A binder for this site on the SUI1 domain-containing protein from Nosematidae faces a mixed surface: nonpolar helical side chains lie among acidic and basic ones, beside loops whose backbone offers hydrogen bonds. The structures and outcomes described here are all computed predictions, not measurements.

Target sequence: MENGLSEQEIKLIKIKVQHVRNKKITKIENIPSGDCDRVLDILKKKMACGGSKHADGTIQIQGDKTHTDIVNIIKTLVEGCRVEMNGRVS

Starting antibody Fv: VH: EVQLVQSGRGLVRPGGSLRLSCAASGFTISDSSMSWVRQGPGMGLEWVSTILSLVDLTYYVDSVKGRFTISRDNSKDTLFLHMTSLRAEDTAVYYCAKLSRSEEGVYYFDSWGQGTLVTVSS VL: DIVMTQSPSTLSASVGDRVTITCRASQSIYFFLAWYQQKPGKAPKLLMYKASTLHTGVPSRFSGSGSGTEFTLTISSLQTDDFATYYCQKIGIRQFTFGPGTKVEIK

Folding the sequences together gives this model.
Amino acid sequence: MENGLSEQEIKLIKIKVQHVRNKKITKIENIPSGDCDRVLDILKKKMACGGSKHADGTIQIQGDKTHTDIVNIIKTLVEGCRVEMNGRVS
Amino acid sequence: EVQLVQSGRGLVRPGGSLRLSCAASGFTISDSSMSWVRQGPGMGLEWVSTILSLVDLTYYVDSVKGRFTISRDNSKDTLFLHMTSLRAEDTAVYYCAKLSRSEEGVYYFDSWGQGTLVTVSS
Amino acid sequence: DIVMTQSPSTLSASVGDRVTITCRASQSIYFFLAWYQQKPGKAPKLLMYKASTLHTGVPSRFSGSGSGTEFTLTISSLQTDDFATYYCQKIGIRQFTFGPGTKVEIK
């Protein structure tokens, strides 16, 4: 069949702030595994913060980064994605 | 109106150096990813290099890595390609191009400069 | 690495003909494909992206279709202005691969 547009081929990357006792972290979910190292390295440098990655495509970085250009940075770095943050998809 | 106006042609010997420029108007160059694309005599199009907006990342086709450097001067809205160790196979018309991003996170070249002929010969 | 091919290499047609150009990718690129038109001595111009979305100002006689590994560009009624070389391109963020081009000559 010729259904050429499948939403399973577009990654929905999710950005959430999580509160952990006395600190905030920003979690970025569904980053393709081949992009994780590059995305993490750029976010740490651009945001001047620490961070880590997990095998499931989740990246965490220190602090609440939802008021930065994080959505646009991820869109620049990850092919074939849309980004959800604060209930809004872009 | 988006316009990209490129520097004039260059003639260099093998091993030489040349810097191409591409002046942007109708948009702020730092807001868009930018690329160089070249076309050898009688040949098709070949992507050469990209500089991403927002981040300090650059990408190059393998044949030019270590020899070419893409850069921009945001205060002058100008893109550059600094070429060194030039070879005969680098002879081409070089186009600068502005990238646009689709909602699905892919880029395409929506505006092109007029082209700059670079000839590398003895 | 993704290899892009196009067929035919050269096509001769008359004004008013329906023209179809094929582009093939060596592996699935979903709908991540653009088409460009280039006239002799001129820079390329974007015709469409995402396989079938027309760029602003492109005449409606141009259409695109396909997904995965096979894509077509169709000109429903060829005009004299359509004499050009047409390139497909795998679109992305870091690497951009062009097809070899299809030259459309007016018979």

Numbering is sequential along each chain, and antibody residues are marked heavy or light. Each trial mutates the reference, the best design so far, and is compared with it.

With serine in place of heavy Arg101, in CDR-H3, the ranking is essentially unchanged. Arginine hydrogen-bonds to the backbone of target Lys75 and Cys81, whereas serine makes no lasting contact. Relief of repulsion from Lys75, or new packing of heavy Glu103 against target Arg82, may offset the loss. Arginine stays.

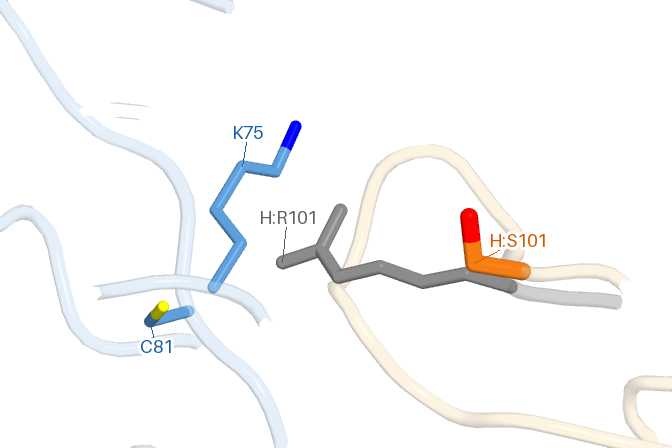
Serine (orange) in place of heavy Arg101 (gray), with target Lys75 and Cys81 (blue). Dashes in these pictures mark polar contacts in a single prediction; the description keeps to bonds found in a majority of the models.

Tyrosine in place of heavy Val55, in CDR-H2, ranks far lower. Valine rests against target Ile42 and Ile73, while the mutant cannot be placed reliably. The ring is plausibly too large for this nonpolar patch.

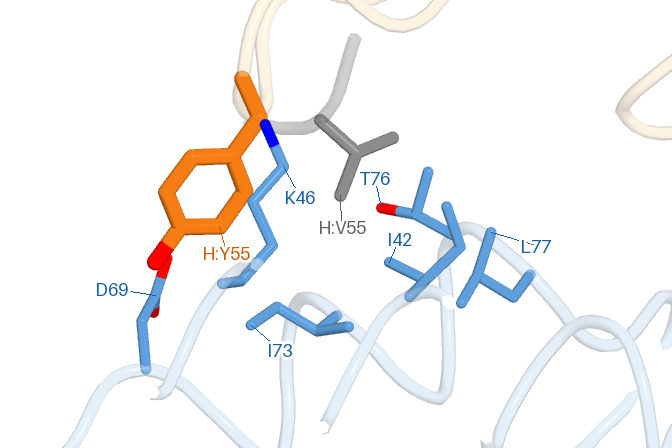
Tyrosine in place of heavy Val55, with target Ile42, Ile73 and neighbors.

Leucine in place of light Ile91, in CDR-L3, makes little difference and is not kept. Both isomers only graze target Glu79, suggesting a peripheral position, although heavy Val55 loses contact with target Ile42.

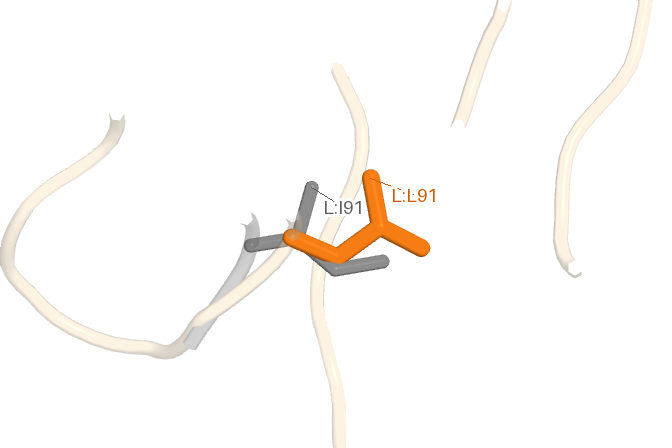
Leucine in place of light Ile91, with no target residue near enough to draw.

Glutamate in place of heavy Leu54, in CDR-H2, is strongly disfavored by the calculation. Leucine lies against target Asn72 and Ile73, and its backbone hydrogen-bonds to target Lys46. The mutant has no dependable modelled arrangement, so the cost of burying a charge is only a possible explanation.

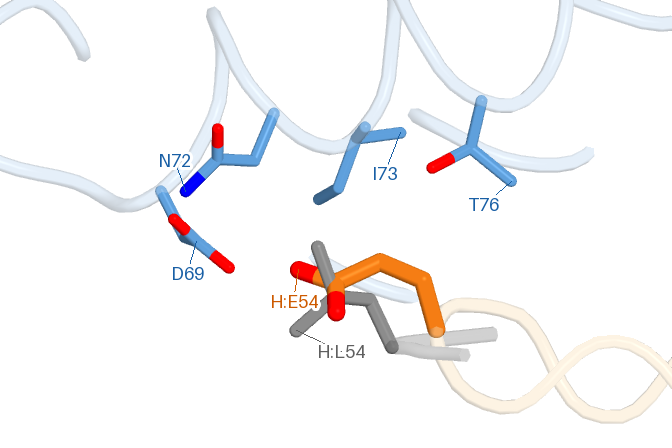
Glutamate in place of heavy Leu54, with target Asp69, Asn72, Ile73 and Thr76.

Arginine in place of heavy Glu104, in CDR-H3, ranks level with the reference. It keeps the contact with target Ile10 and forms a salt bridge to Glu7, but loses backbone hydrogen bonds to target Gly80 and Cys81 and approaches the positive Arg82. These effects may cancel, and glutamate stays.

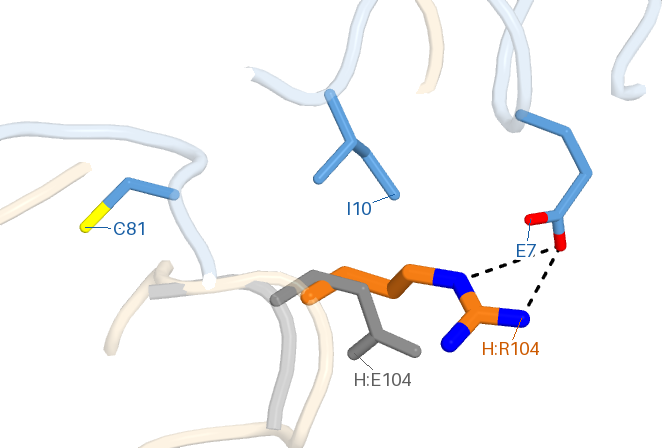
Arginine in place of heavy Glu104, with target Glu7, Ile10 and Cys81.

Isoleucine in place of light Phe31, in CDR-L1, leaves the ranking about the same and is set aside. The ring's contact with target Ile10 disappears without replacement, so it appears to contribute little.

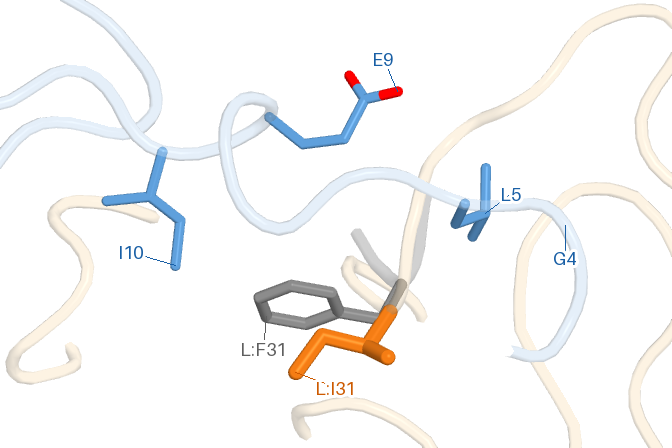
Isoleucine in place of light Phe31, with target Gly4, Leu5, Glu9 and Ile10.

Tryptophan in place of light Arg94, in CDR-L3, is neither favored nor disfavored. Arginine forms a salt bridge with target Asp35 but sits near target Arg38; tryptophan only brushes Arg38 and Leu77. Losing an attraction and a repulsion together may balance out. The starting design remains the reference.

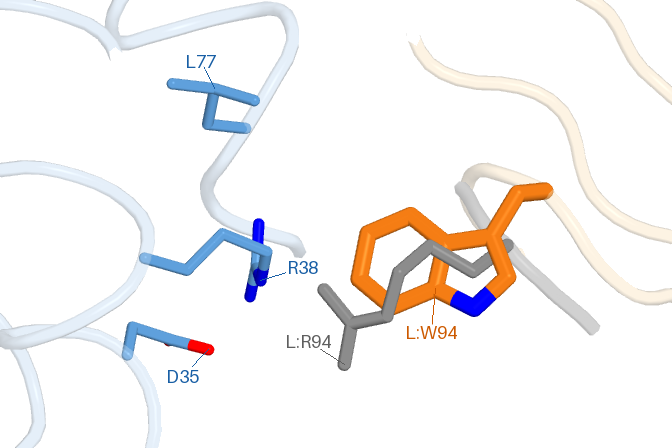
Tryptophan in place of light Arg94, with target Asp35, Arg38 and Leu77.

Arginine in place of light Tyr30, in CDR-L1, ranks higher and becomes the reference. Tyrosine scarcely reaches target Glu9, whereas arginine lies against it and hydrogen-bonds to its backbone. Heavy Tyr107 and light Phe32 also gain contact with target Glu79, as Phe32 leaves target Ile10. A flexible cation may suit this acidic loop, though the neighboring adjustments could matter as much.

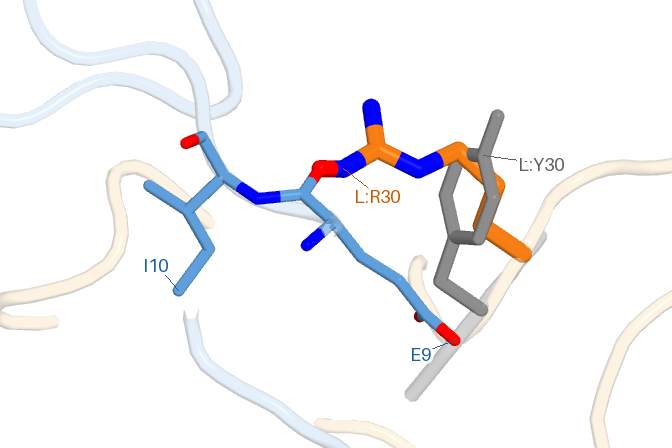
Arginine in place of light Tyr30, with target Glu9 and Ile10.

Alanine in place of heavy Gly105, in CDR-H3, is favored by the calculation and carried forward. The backbone hydrogen bond with target Gly80 persists, and the added methyl meets target Lys75 and Cys81, probably filling a small gap. Heavy Arg101 shifts its hydrogen bonds to target Asn72, while the backbone of heavy Glu103 gains one to Lys75.

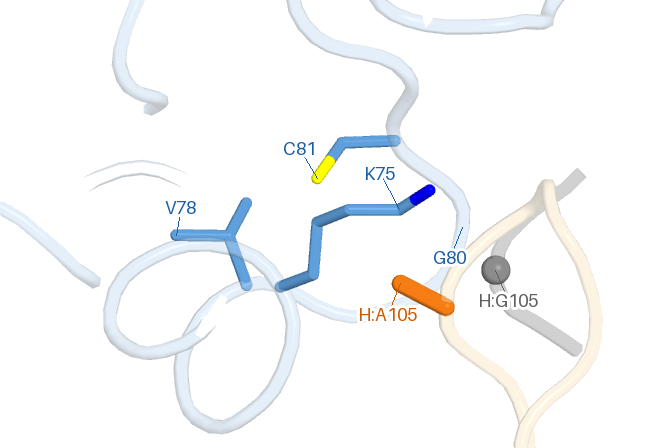
Alanine in place of heavy Gly105, with target Lys75, Val78, Gly80 and Cys81.

With glycine in place of light Arg94, the ranking hardly moves and the reference stands. The salt bridge to target Asp35 and a hydrogen bond to the backbone of target Leu77 vanish, along with the repulsion from Arg38. As the tryptophan trial also suggests, this arginine offers little net benefit.

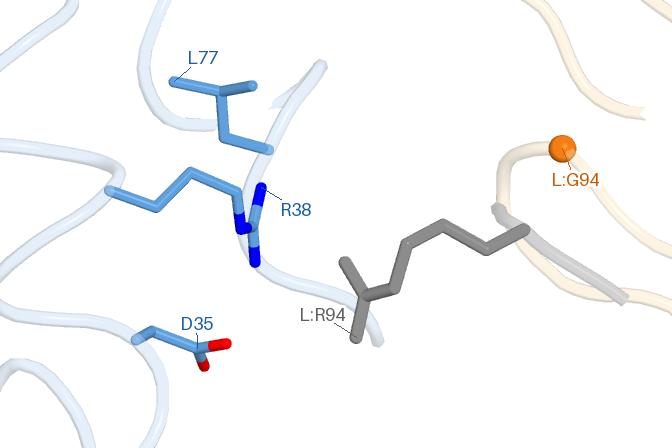
Glycine in place of light Arg94, with target Asp35, Arg38 and Leu77.

Tyrosine in place of heavy Glu103, in CDR-H3, ranks lower. Its backbone still hydrogen-bonds to target Lys75, but the neutral ring cannot keep the salt bridge with target Arg82. That loss likely outweighs a new contact between heavy Val55 and target Ile73.

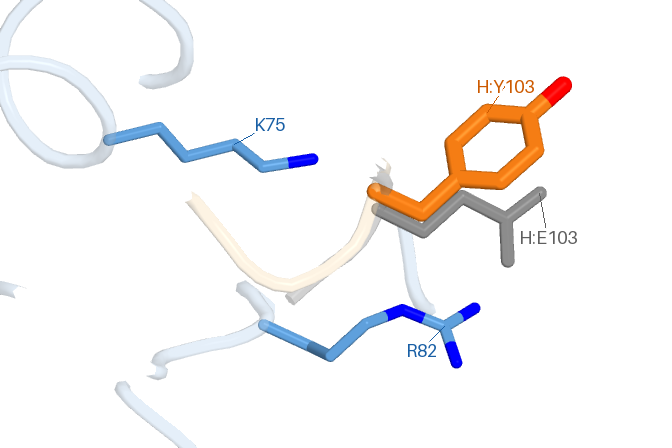
Tyrosine in place of heavy Glu103, with target Lys75 and Arg82.

Asparagine in place of light Arg30 ranks on a par with the reference, which keeps arginine. Asparagine only skims target Glu9 and Ile10 and lacks the hydrogen bond to the Glu9 backbone; light Phe32 regains Ile10, and heavy Ala105 loses target Cys81. The earlier gain here may therefore owe more to removing tyrosine than to arginine's charge or hydrogen bond.

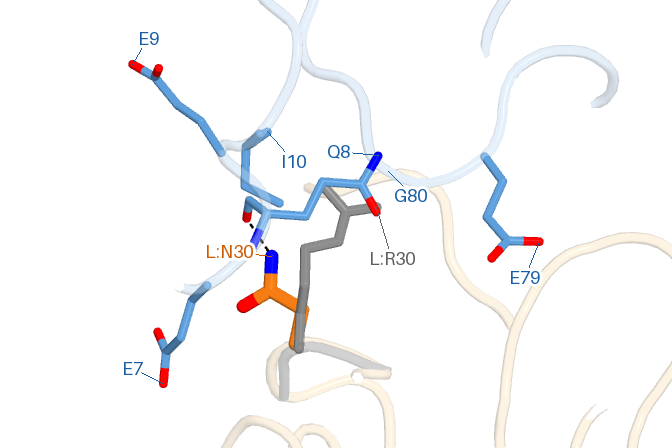
Asparagine in place of light Arg30, with target Glu9, Ile10 and neighbors.

Glutamine in place of heavy Ala105 is heavily disfavored. It still touches target Lys75 and Cys81, but its backbone hydrogen bond with Gly80 is lost, as are those from heavy Arg101 to the target Asn72 backbone and from heavy Glu103 to Lys75. The space seems to fit a methyl, with a longer side chain displacing the loop.

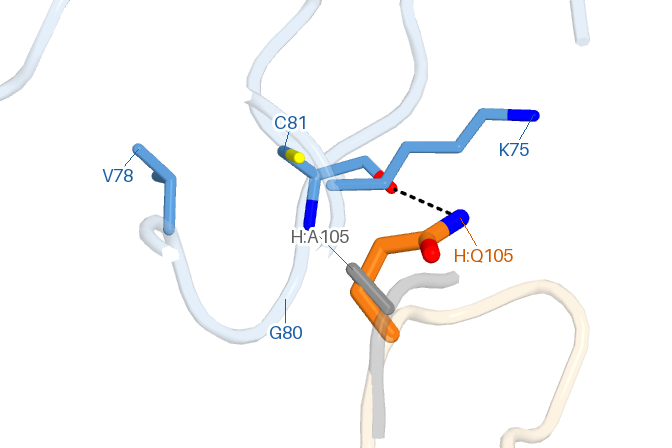
Glutamine in place of heavy Ala105, with target Lys75, Val78, Gly80 and Cys81.

Isoleucine in place of light Phe31, now tested on the current reference, again has no appreciable effect. Contacts with target Leu5 and Ile10 are lost, as is that of heavy Ala105 with target Cys81. Phenylalanine stays, though it seems dispensable.

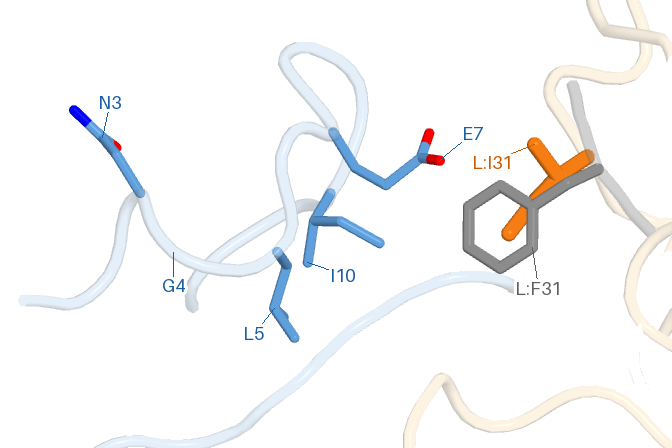
Isoleucine in place of light Phe31, with target Leu5, Ile10 and neighbors.

Phenylalanine in place of heavy Leu57, in CDR-H2, ranks lower. Both residues lie against target Arg38 and Ile42, and the ring also reaches target Leu77. The contacts do not explain the decline, though a rigid ring may fit less comfortably.

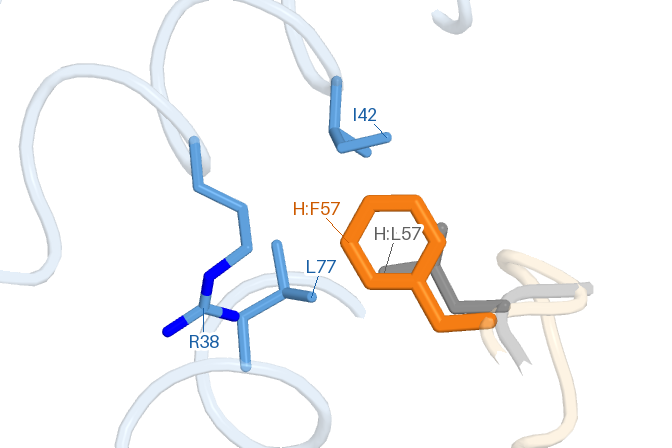
Phenylalanine in place of heavy Leu57, with target Arg38, Ile42 and Leu77.

Glutamate in place of heavy Ser53, in CDR-H2, ranks higher and is kept. Serine hardly meets target Thr76, whereas glutamate settles against it, as heavy Leu54 now does too. Heavy Arg101 also no longer holds its charge near target Lys75. No salt bridge forms at the new residue, so its length may matter more than its charge.

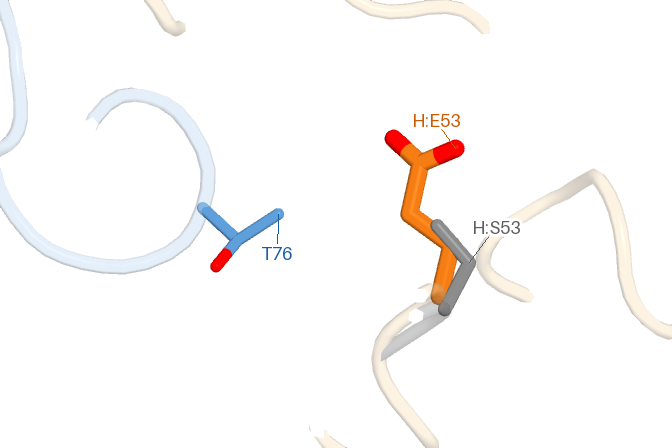
Glutamate in place of heavy Ser53, with target Thr76.

The best design overall combines arginine in place of light Tyr30, alanine in place of heavy Gly105 and glutamate in place of heavy Ser53. It ranks far higher than the start, and its interface is predicted with confidence.

Final design: VH: EVQLVQSGRGLVRPGGSLRLSCAASGFTISDSSMSWVRQGPGMGLEWVSTILELVDLTYYVDSVKGRFTISRDNSKDTLFLHMTSLRAEDTAVYYCAKLSRSEEAVYYFDSWGQGTLVTVSS VL: DIVMTQSPSTLSASVGDRVTITCRASQSIRFFLAWYQQKPGKAPKLLMYKASTLHTGVPSRFSGSGSGTEFTLTISSLQTDDFATYYCQKIGIRQFTFGPGTKVEIK

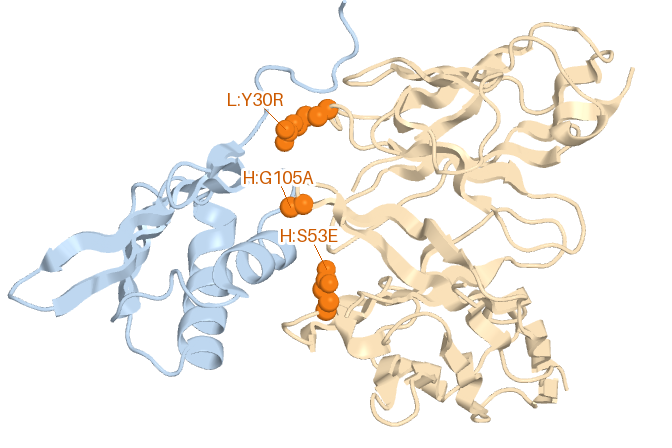
The final complex, with the target pale blue, the antibody pale orange and the mutated side chains as orange spheres.

Against this target, the predictions favor an interface carried by CDR-H2 and CDR-H3. Aliphatic side chains at heavy 54, 55 and 57 cover the helical surface around target Ile42 and Ile73, and heavy 53 benefits from a residue that reaches target Thr76, as glutamate does. Heavy 103 is best left acidic to pair with target Arg82, and heavy 105 does best with alanine, which adds packing while preserving the backbone bond to target Gly80.

At light 30, arginine is favored over tyrosine, and asparagine does about as well as arginine. Light Lys90 and Ile93 engage target Glu79 but remain untested. Heavy 101 and 104 and light 31, 91 and 94 tolerate the mutations tried, even where hydrogen bonds or salt bridges are lost. The predictions argue against aromatic rings at heavy 55, 57 and 103, a negative charge at heavy 54 and a long side chain at heavy 105.